Client: The target is a polyhydroxyalkanoic acid system family protein from Rhodoblastus. Where does the antibody Fv sit on it?

Target: MGQIVSVDVKHSLGAEEAKRRVQAGIEAMKEKYGEQLSVLQVDWSDMHADVVVGAMGHSLKGAFDFLPDCVRVSLELPWILAMIADKAKSLIAHKTENMLLLPPPPKA

Starting Fv: VH: QVQLVQSGAEVKKPGSSVKVSCKASGYTELDIDSHWVRQAPGQGLEWIGYIDLIKGTTEYNQKFKDKATITADESTNTAYMELSSLRSEDTAVYYCARQDLLLIYWGQGTLVTVSS VL: DIQMTQSPSTLSASVGDRVTITCSASSSVKAIHWYQQKPGKAPKLLIYTTSNLQSGVPARFSGSGSGTEFTLTISSLQPDDFATYYCHQWLSTPWTFGQGTKVEVK

Here is the predicted structure of the unmutated complex.
């Protein structure tokens, strides 16, 4: 039986800037070497993204919702990963927080 | 592949201290906790404590609370354990172990020998 | 604290034998890990979360159990399998290990 973990990561960026930083962070994450958690697919829409995340041989469904004062991040854990759900929640919150700290791209 | 490489063997006198390092390479961003485990000669495995790499908080086995100090440097992906007031019964192989989701990776071990 | 007790402590076996090692927990645990350790080497993860085979581990190894009783099985012992085996409770602190089962040549 699976479990959905969800966290709201607070910010003061506004939804558009938060989305921009998370997009940049996901692209940077795909470039990292040796990661156990990988983004397999991202489907972007207005202020929402559906993601498929690869972890430990599983494909996990997740989502981002970009709100004016937070980013809501969710991940559906299969039962085997649900045993460490609190740690998984801390991890996705930490990674999302780090994405929001990225500086904006310079103007061309 | 994640690899944990520990510092080399140490020979110490009673009453002294030792600091063992554990550097992770082949990085994983799913490291949740960095643990230390010891194995005295011919004996089983005994947990010392850990540091939560996200929060920076530590927890110790009560037996080692006044003996061991666990720290980490995230910029170098290295965990440390310092043992103080060494005694001959502290002679053991000391392992670091990192939990990556459900998997646990082990360092090669560091032999600490305490003798007069 | 959750105590882990392995049985037997030592097991003499021949190549080809079916080997069974048991691990009992003092209170219910959701899952355990199993390790193989050879002299001078770190523990090697064989089975994670009770029954899942680690990458690179031969299919002759399997794990089962739930609650307080867990089993590691080697279906047909090979020369590389003479070693000491440990069960491991890791979902709560302190981590606790069984005392080990040495599988040696008969």
């Amino acid at each position: 039986m699976g479990q959905i973990v969800s966290v709201d990561v607070k910010h003061s960026l506004g939804a558009e800037e938060a989305k921009r930083r998370v997009q940049a962070g996901i692209e940077a994450m795909k470039e990292k070497y040796g990661e156990q958690l990988s983004v397999l697919q991202v489907d972007w829409s207005d202020m929402h993204a559906d993601v498929v995340v690869g972890a430990m041989g599983h494909s996990l469904k997740g989502a981002f919702d970009f709100l004016p004062d937070c980013v809501r991040v969710s991940l559906e854990l299969p039962w085997i990963l649900a045993m460490i759900a609190d740690k998984a929640k801390s991890l996705i919150a930490h990674k999302t927080e780090n994405m929001l700290l990225l500086p904006p791209p310079p103007k061309a | 592949q994640v690899q944990l490489v520990q510092s080399g063997a140490e020979v110490k006198k009673p009453g002294s201290s030792v600091k063992v390092s554990c550097k992770a390479s082949g990085y994983t961003e799913l490291d949740i906790d960095s643990h230390w485990v010891r194995q005295a000669p011919g004996q089983g495995l005994e947990w010392i404590g850990y540091i939560d790499l996200i929060k920076g908080t530590t927890e110790y086995n009560q037996k080692f609370k006044d003996k061991a100090t666990i720290t980490a440097d995230e910029s170098t992906n290295t965990a440390y354990m310092e043992l103080s007031s060494l005694r001959s019964e502290d002679t053991a192989v000391y392992y670091c172990a990192r939990q990556d989701l459900l998997l646990i990776y082990w360092g090669q071990g560091t032999l600490v020998t305490v003798s007069s | 604290d959750i105590q882990m007790t392995q049985s037997p402590s030592t097991l003499s076996a021949s190549v080809g034998d079916r080997v069974t090692i048991t691990c009992s927990a003092s209170s219910s645990v959701k899952a355990i890990h199993w390790y193989q350790q050879k002299p001078g080497k770190a523990p090697k993860l064989l089975i994670y979360t009770t029954s899942n085979l680690q990458s690179g581990v031969p299919a002759r190894f399997s794990g089962s159990g739930s609650g307080t009783e867990f089993t590691l099985t080697i279906s047909s012992l090979q020369p590389d399998d003479f070693a000491t085996y440990y069960c491991h409770q890791w979902l709560s602190t302190p981590w606790t290990f069984g005392q080990g089962t040495k599988v040696e040549v008969k």

Consultant: On a largely helical site. Target Met56, Ile80, Met83 and Ile84 offer a hydrophobic patch, while target Lys87 forms salt bridges with heavy-chain Asp33 and Asp52. Numbering is sequential along each chain. All structures and binding outcomes here are computational estimates, not measurements. Each mutant is compared with the reference, the best design so far.

Client: What does light-chain Thr49Trp/Leu91Tyr do?

Consultant: It is far less likely to bind, by the model. Both new rings meet target Met83, but position 49 loses target Ile80, and light-chain Lys30 and Ala31 lose that methionine. Crowding is plausible, though neither substitution is isolated.

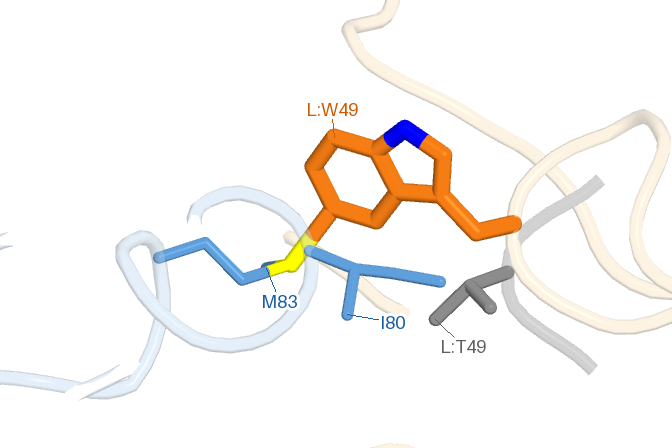
Light-chain Thr49Trp, old side chain gray and new orange, with target Ile80 and Met83 in blue. Here and below, any dashes link polar atoms that lie close in one sampled model; only those that persist from model to model count as bonds in the text.

Client: And heavy-chain Leu103Lys, in CDR-H3?

Consultant: The model finds it more likely to bind, so it becomes the reference. Like leucine, lysine lies against target Met56, perhaps using its hydrocarbon stem while its charge reaches water. Elsewhere, heavy-chain Tyr27 gains contact with target Leu37 and hydrogen bonds to target Ser38.

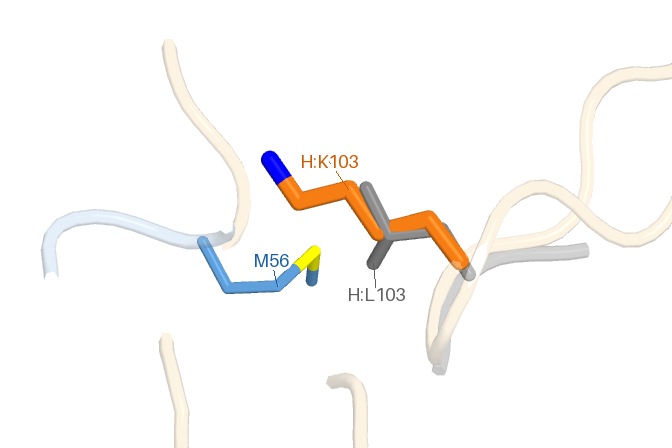
Heavy-chain Leu103Lys with target Met56.

Client: How about light-chain Lys30Tyr/Trp90Ile?

Consultant: Predicted binding is much less likely. Tyr30 reaches beyond target Met83 to Trp79 and Ala82, and light-chain Ile90 also meets that methionine. However, the pose shifts and heavy-chain Tyr27 loses its hydrogen bonds to target Ser38, which may outweigh the added packing.

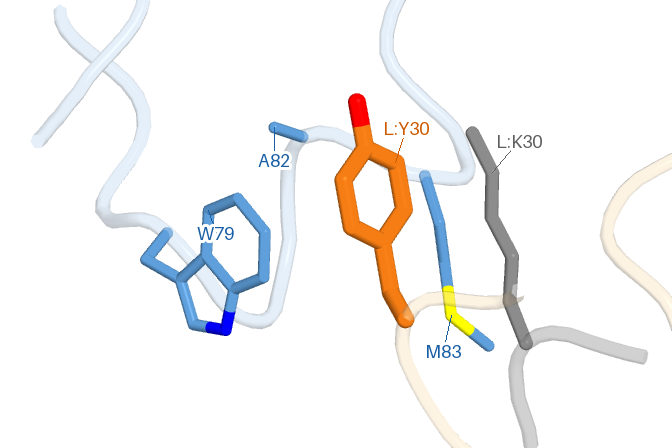
Light-chain Lys30Tyr with target Trp79, Ala82 and Met83.

Client: What happens with heavy-chain Ile32Tyr, in CDR-H1?

Consultant: This mutant is less likely to bind, by the model. Isoleucine rests against target Lys87, whereas tyrosine finds no stable partner, and heavy-chain Tyr27 loses target Gln36 and Leu37. The larger ring may unsettle the loop.

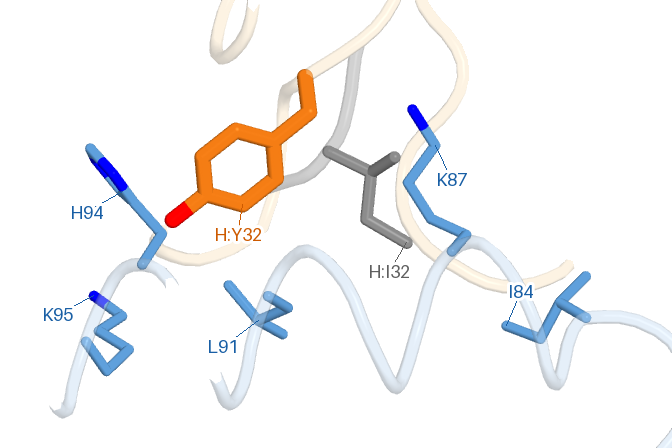
Heavy-chain Ile32Tyr with target Ile84, Lys87, Leu91, His94 and Lys95.

Client: And heavy-chain Asp52Glu, in CDR-H2?

Consultant: The model makes binding far less likely. The salt bridge to target Lys87 survives, but heavy-chain Tyr27 lets go of target Ser38. Since the charge is unchanged, the extra length is the probable problem.

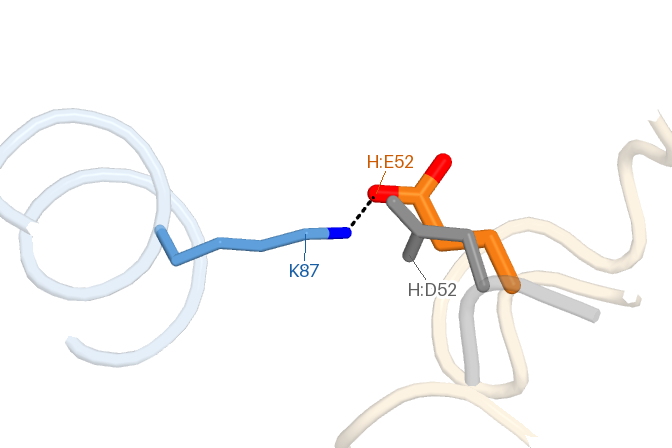
Heavy-chain Asp52Glu with target Lys87.

Client: What about heavy-chain Leu30Ser/Lys55Thr?

Consultant: It is predicted to be less likely to bind. Position 30 trades faint contact with target Ser38 and Leu91 for faint contact with target Lys95, and position 55 stops brushing target Ser90. The cost may be indirect, as heavy-chain Glu29 loses hydrogen bonds to target Tyr33 and Lys95.

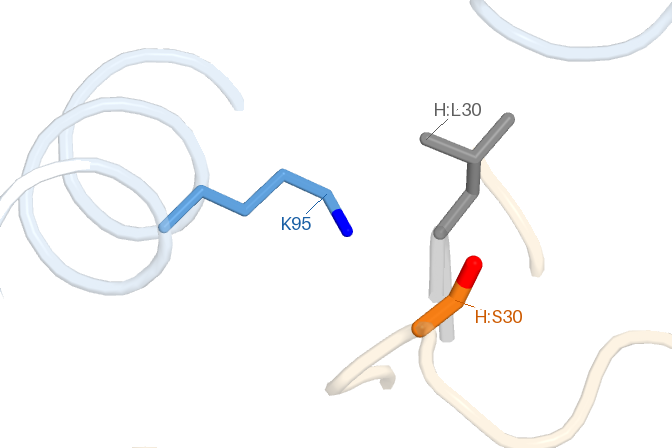
Heavy-chain Leu30Ser near target Lys95, with the old binder overlaid on the new pose.

Client: How does heavy-chain Thr28Glu/light-chain Leu91Tyr fare?

Consultant: Binding is less likely, by the model. Light-chain Tyr91 keeps the contact with target Met83 and adds a hydrogen bond to its backbone. Yet heavy-chain position 28 no longer grazes target Tyr33, and light-chain Thr49 loses target Ile80. Either substitution could be responsible.

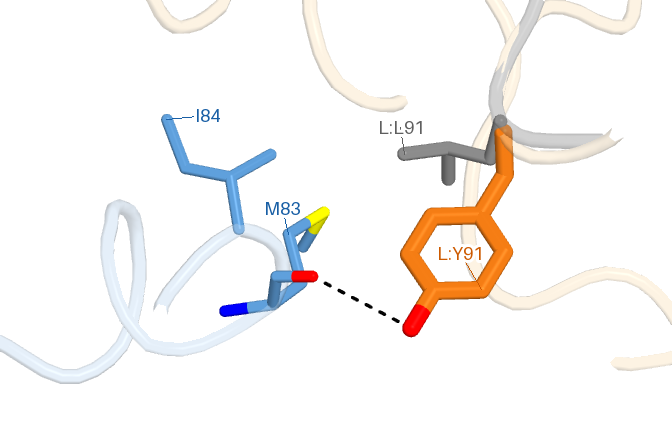
Light-chain Leu91Tyr with target Met83 and Ile84.

Client: And heavy-chain Leu30Phe/Asp100Ala?

Consultant: This one is more likely to bind in the model, and both substitutions join Leu103Lys in the reference. Where leucine only skims the surface, phenylalanine settles against target Ser38 and Ala55. Alanine gives up aspartate's marginal contact with target Met56. Better filling could help, as could removing a charge beside a hydrophobic patch, but the effects cannot be separated.

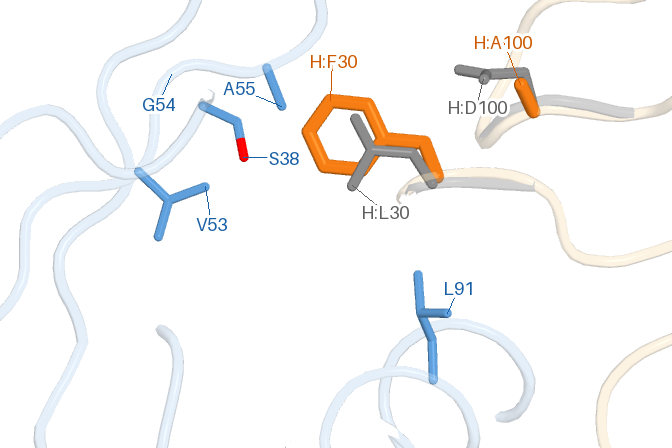
Heavy-chain Leu30Phe/Asp100Ala with target Ser38, Val53, Gly54, Ala55 and Leu91.

Client: What does heavy-chain Ile32Tyr do on this reference?

Consultant: Again the model rates it less likely to bind. Here tyrosine keeps isoleucine's contacts with target Lys87 and Leu91 and adds target Ile84. But heavy-chain Glu29 loses its hydrogen bond to target Tyr33, and heavy-chain Phe30 trades target Ala55 for Leu37. The ring seems to fit at its neighbours' expense.

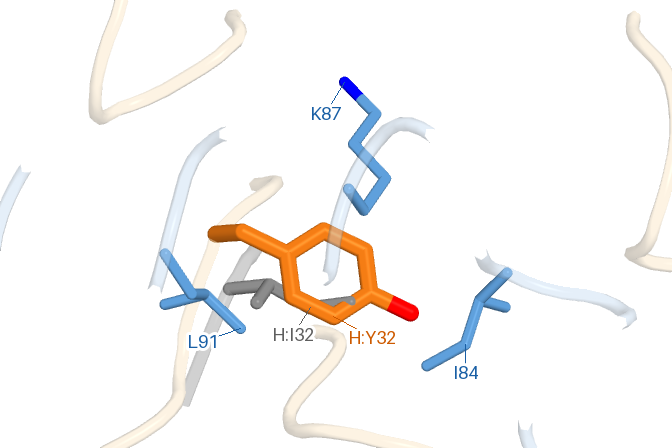
Heavy-chain Ile32Tyr with target Ile84, Lys87 and Leu91.

Client: What about heavy-chain Tyr27Arg/Asp33Leu?

Consultant: The computed likelihood of binding falls sharply. Tyrosine spans target Tyr33, Gln36, Leu37 and Ser38, while arginine holds only the glutamine. Leucine touches target Lys87 but cannot replace aspartate's salt bridge. Heavy-chain Glu29 also loses its bridge to target Lys95, so several losses may contribute.

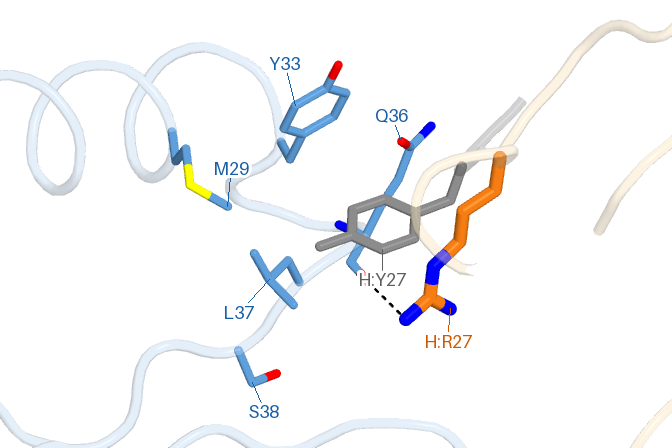
Heavy-chain Tyr27Arg with target Met29, Tyr33, Gln36, Leu37 and Ser38.

Client: And heavy-chain Asp31Glu/Asp52Glu?

Consultant: It is far less likely to bind, by the model. Position 31 still grazes target Leu91 and position 52 still pairs with target Lys87, so the contacts do not explain it. The result does agree with Asp52Glu alone.

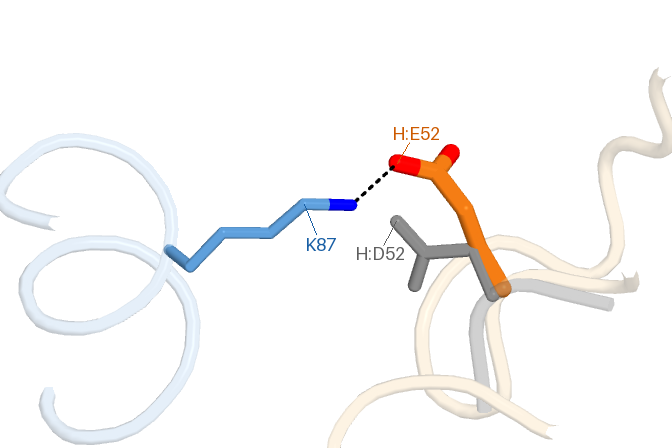
Heavy-chain Asp52Glu with target Lys87.

Client: How does heavy-chain Ile54Thr, in CDR-H2, turn out?

Consultant: Binding becomes more likely in the model, and the reference takes this substitution. Threonine preserves isoleucine's packing against target Ser90, Leu91 and His94, adding a hydrogen bond to the serine and, through its own backbone, to the histidine. A small hydroxyl-bearing side chain appears to suit this partly polar stretch of helix. Heavy-chain framework Glu74 also gains a hydrogen bond to target Asn98.

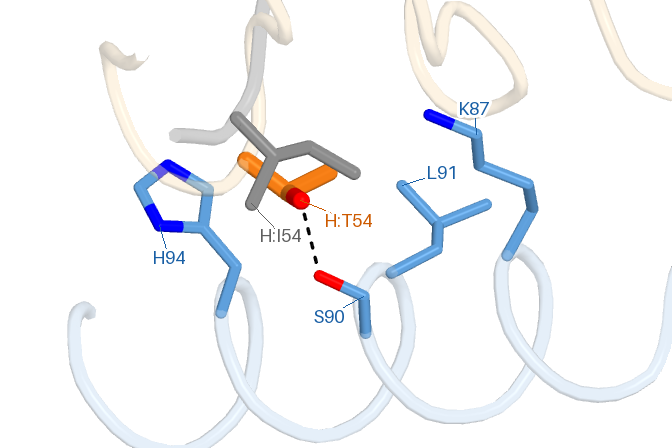
Heavy-chain Ile54Thr with target Lys87, Ser90, Leu91 and His94.

Client: What comes of heavy-chain Gly26Leu?

Consultant: The model judges it much less likely to bind. Glycine brushes target Tyr33, leucine makes no lasting contact, and adjacent heavy-chain Tyr27 loses target Leu37 and its hydrogen bonds to target Ser38. Glycine may permit a backbone shape that positions Tyr27.

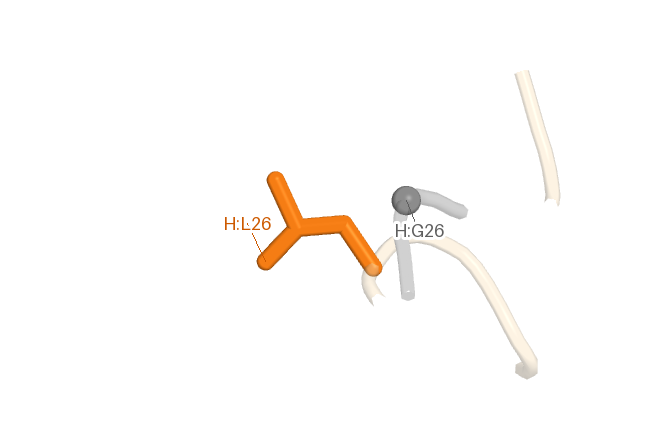
Heavy-chain Gly26Leu, with no target residue near enough to draw.

Client: And heavy-chain Thr28Phe?

Consultant: Binding is far less likely, by the model. The ring loses threonine's slight contact with target Tyr33. Heavy-chain Glu29 leaves target Met29 and Tyr33 for Ser38, and heavy-chain Phe30 picks up target Val53 and Leu91, suggesting an unfavorable rearrangement of the loop.

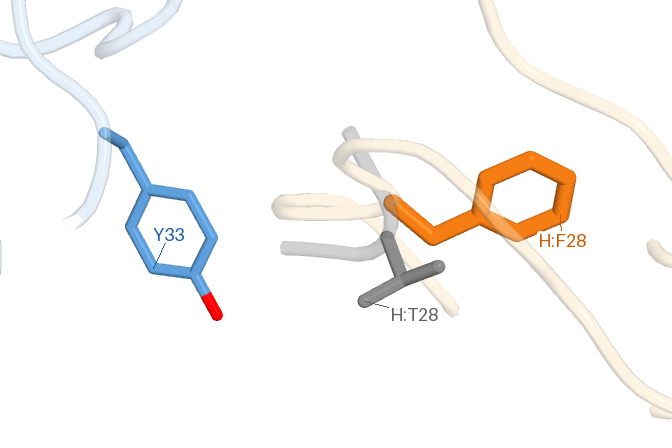
Heavy-chain Thr28Phe with target Tyr33.

Client: What does heavy-chain Glu29Val do?

Consultant: It leaves the design much less likely to bind in the model. Glutamate lies against target Met29, hydrogen-bonds to target Tyr33 and forms a salt bridge with target Lys95. Valine touches target Tyr33 and Leu37, and its backbone bonds to target Gln36, but it has no carboxylate to offer. Heavy-chain Tyr27 also changes partners, which may add to the cost.

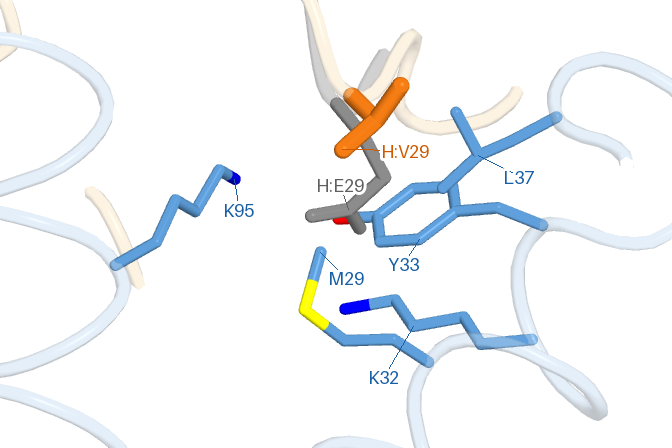
Heavy-chain Glu29Val with target Met29, Lys32, Tyr33, Leu37 and Lys95.

Client: Which design is best overall?

Consultant: The one carrying heavy-chain Leu30Phe/Ile54Thr/Asp100Ala/Leu103Lys, with the light chain unchanged. By the model, it is far more likely to bind than the start, and its interface is confidently predicted.

Its sequence: VH: QVQLVQSGAEVKKPGSSVKVSCKASGYTEFDIDSHWVRQAPGQGLEWIGYIDLTKGTTEYNQKFKDKATITADESTNTAYMELSSLRSEDTAVYYCARQALLKIYWGQGTLVTVSS VL: DIQMTQSPSTLSASVGDRVTITCSASSSVKAIHWYQQKPGKAPKLLIYTTSNLQSGVPARFSGSGSGTEFTLTISSLQPDDFATYYCHQWLSTPWTFGQGTKVEVK

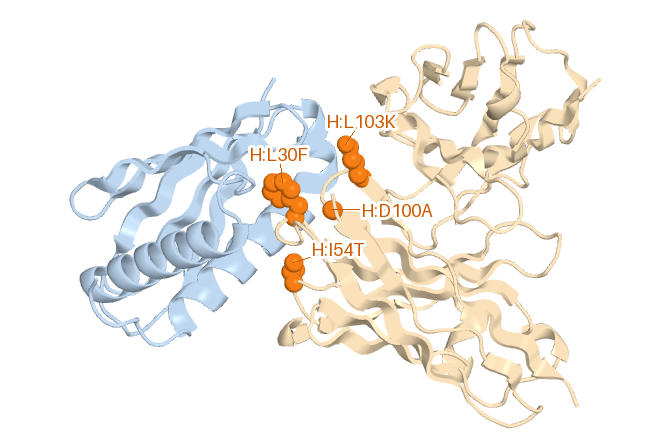
The whole final complex, target pale blue and binder pale orange, with side chains that differ from the start as orange spheres.

Client: So what does this target want from a binder?

Consultant: The predictions favor acids facing its lysines: heavy-chain Glu29 for target Lys95, and heavy-chain Asp33 and Asp52 for target Lys87, with the shorter acid preferred at 52. They favor aromatic heavy-chain Tyr27 and Phe30 around target Ser38, though Phe30 is assessed only together with Ala100, and small, polar heavy-chain Thr54 against target Ser90 and His94.

In the favored design, heavy-chain Leu101 and Leu102 cover the hydrophobic patch with light-chain Ala31, Tyr48, Trp90 and Leu91, while heavy-chain position 103 does better as lysine than as leucine.

The predictions discourage bulkier replacements for heavy-chain Gly26, Thr28 and Ile32, removal of the lysine-facing acids, and the combinations that put new light-chain aromatics around target Met83. Above all, they favor keeping the heavy-chain CDR-H1 contacts intact, since most of the poorer mutants disturb them, even some that gain contacts elsewhere.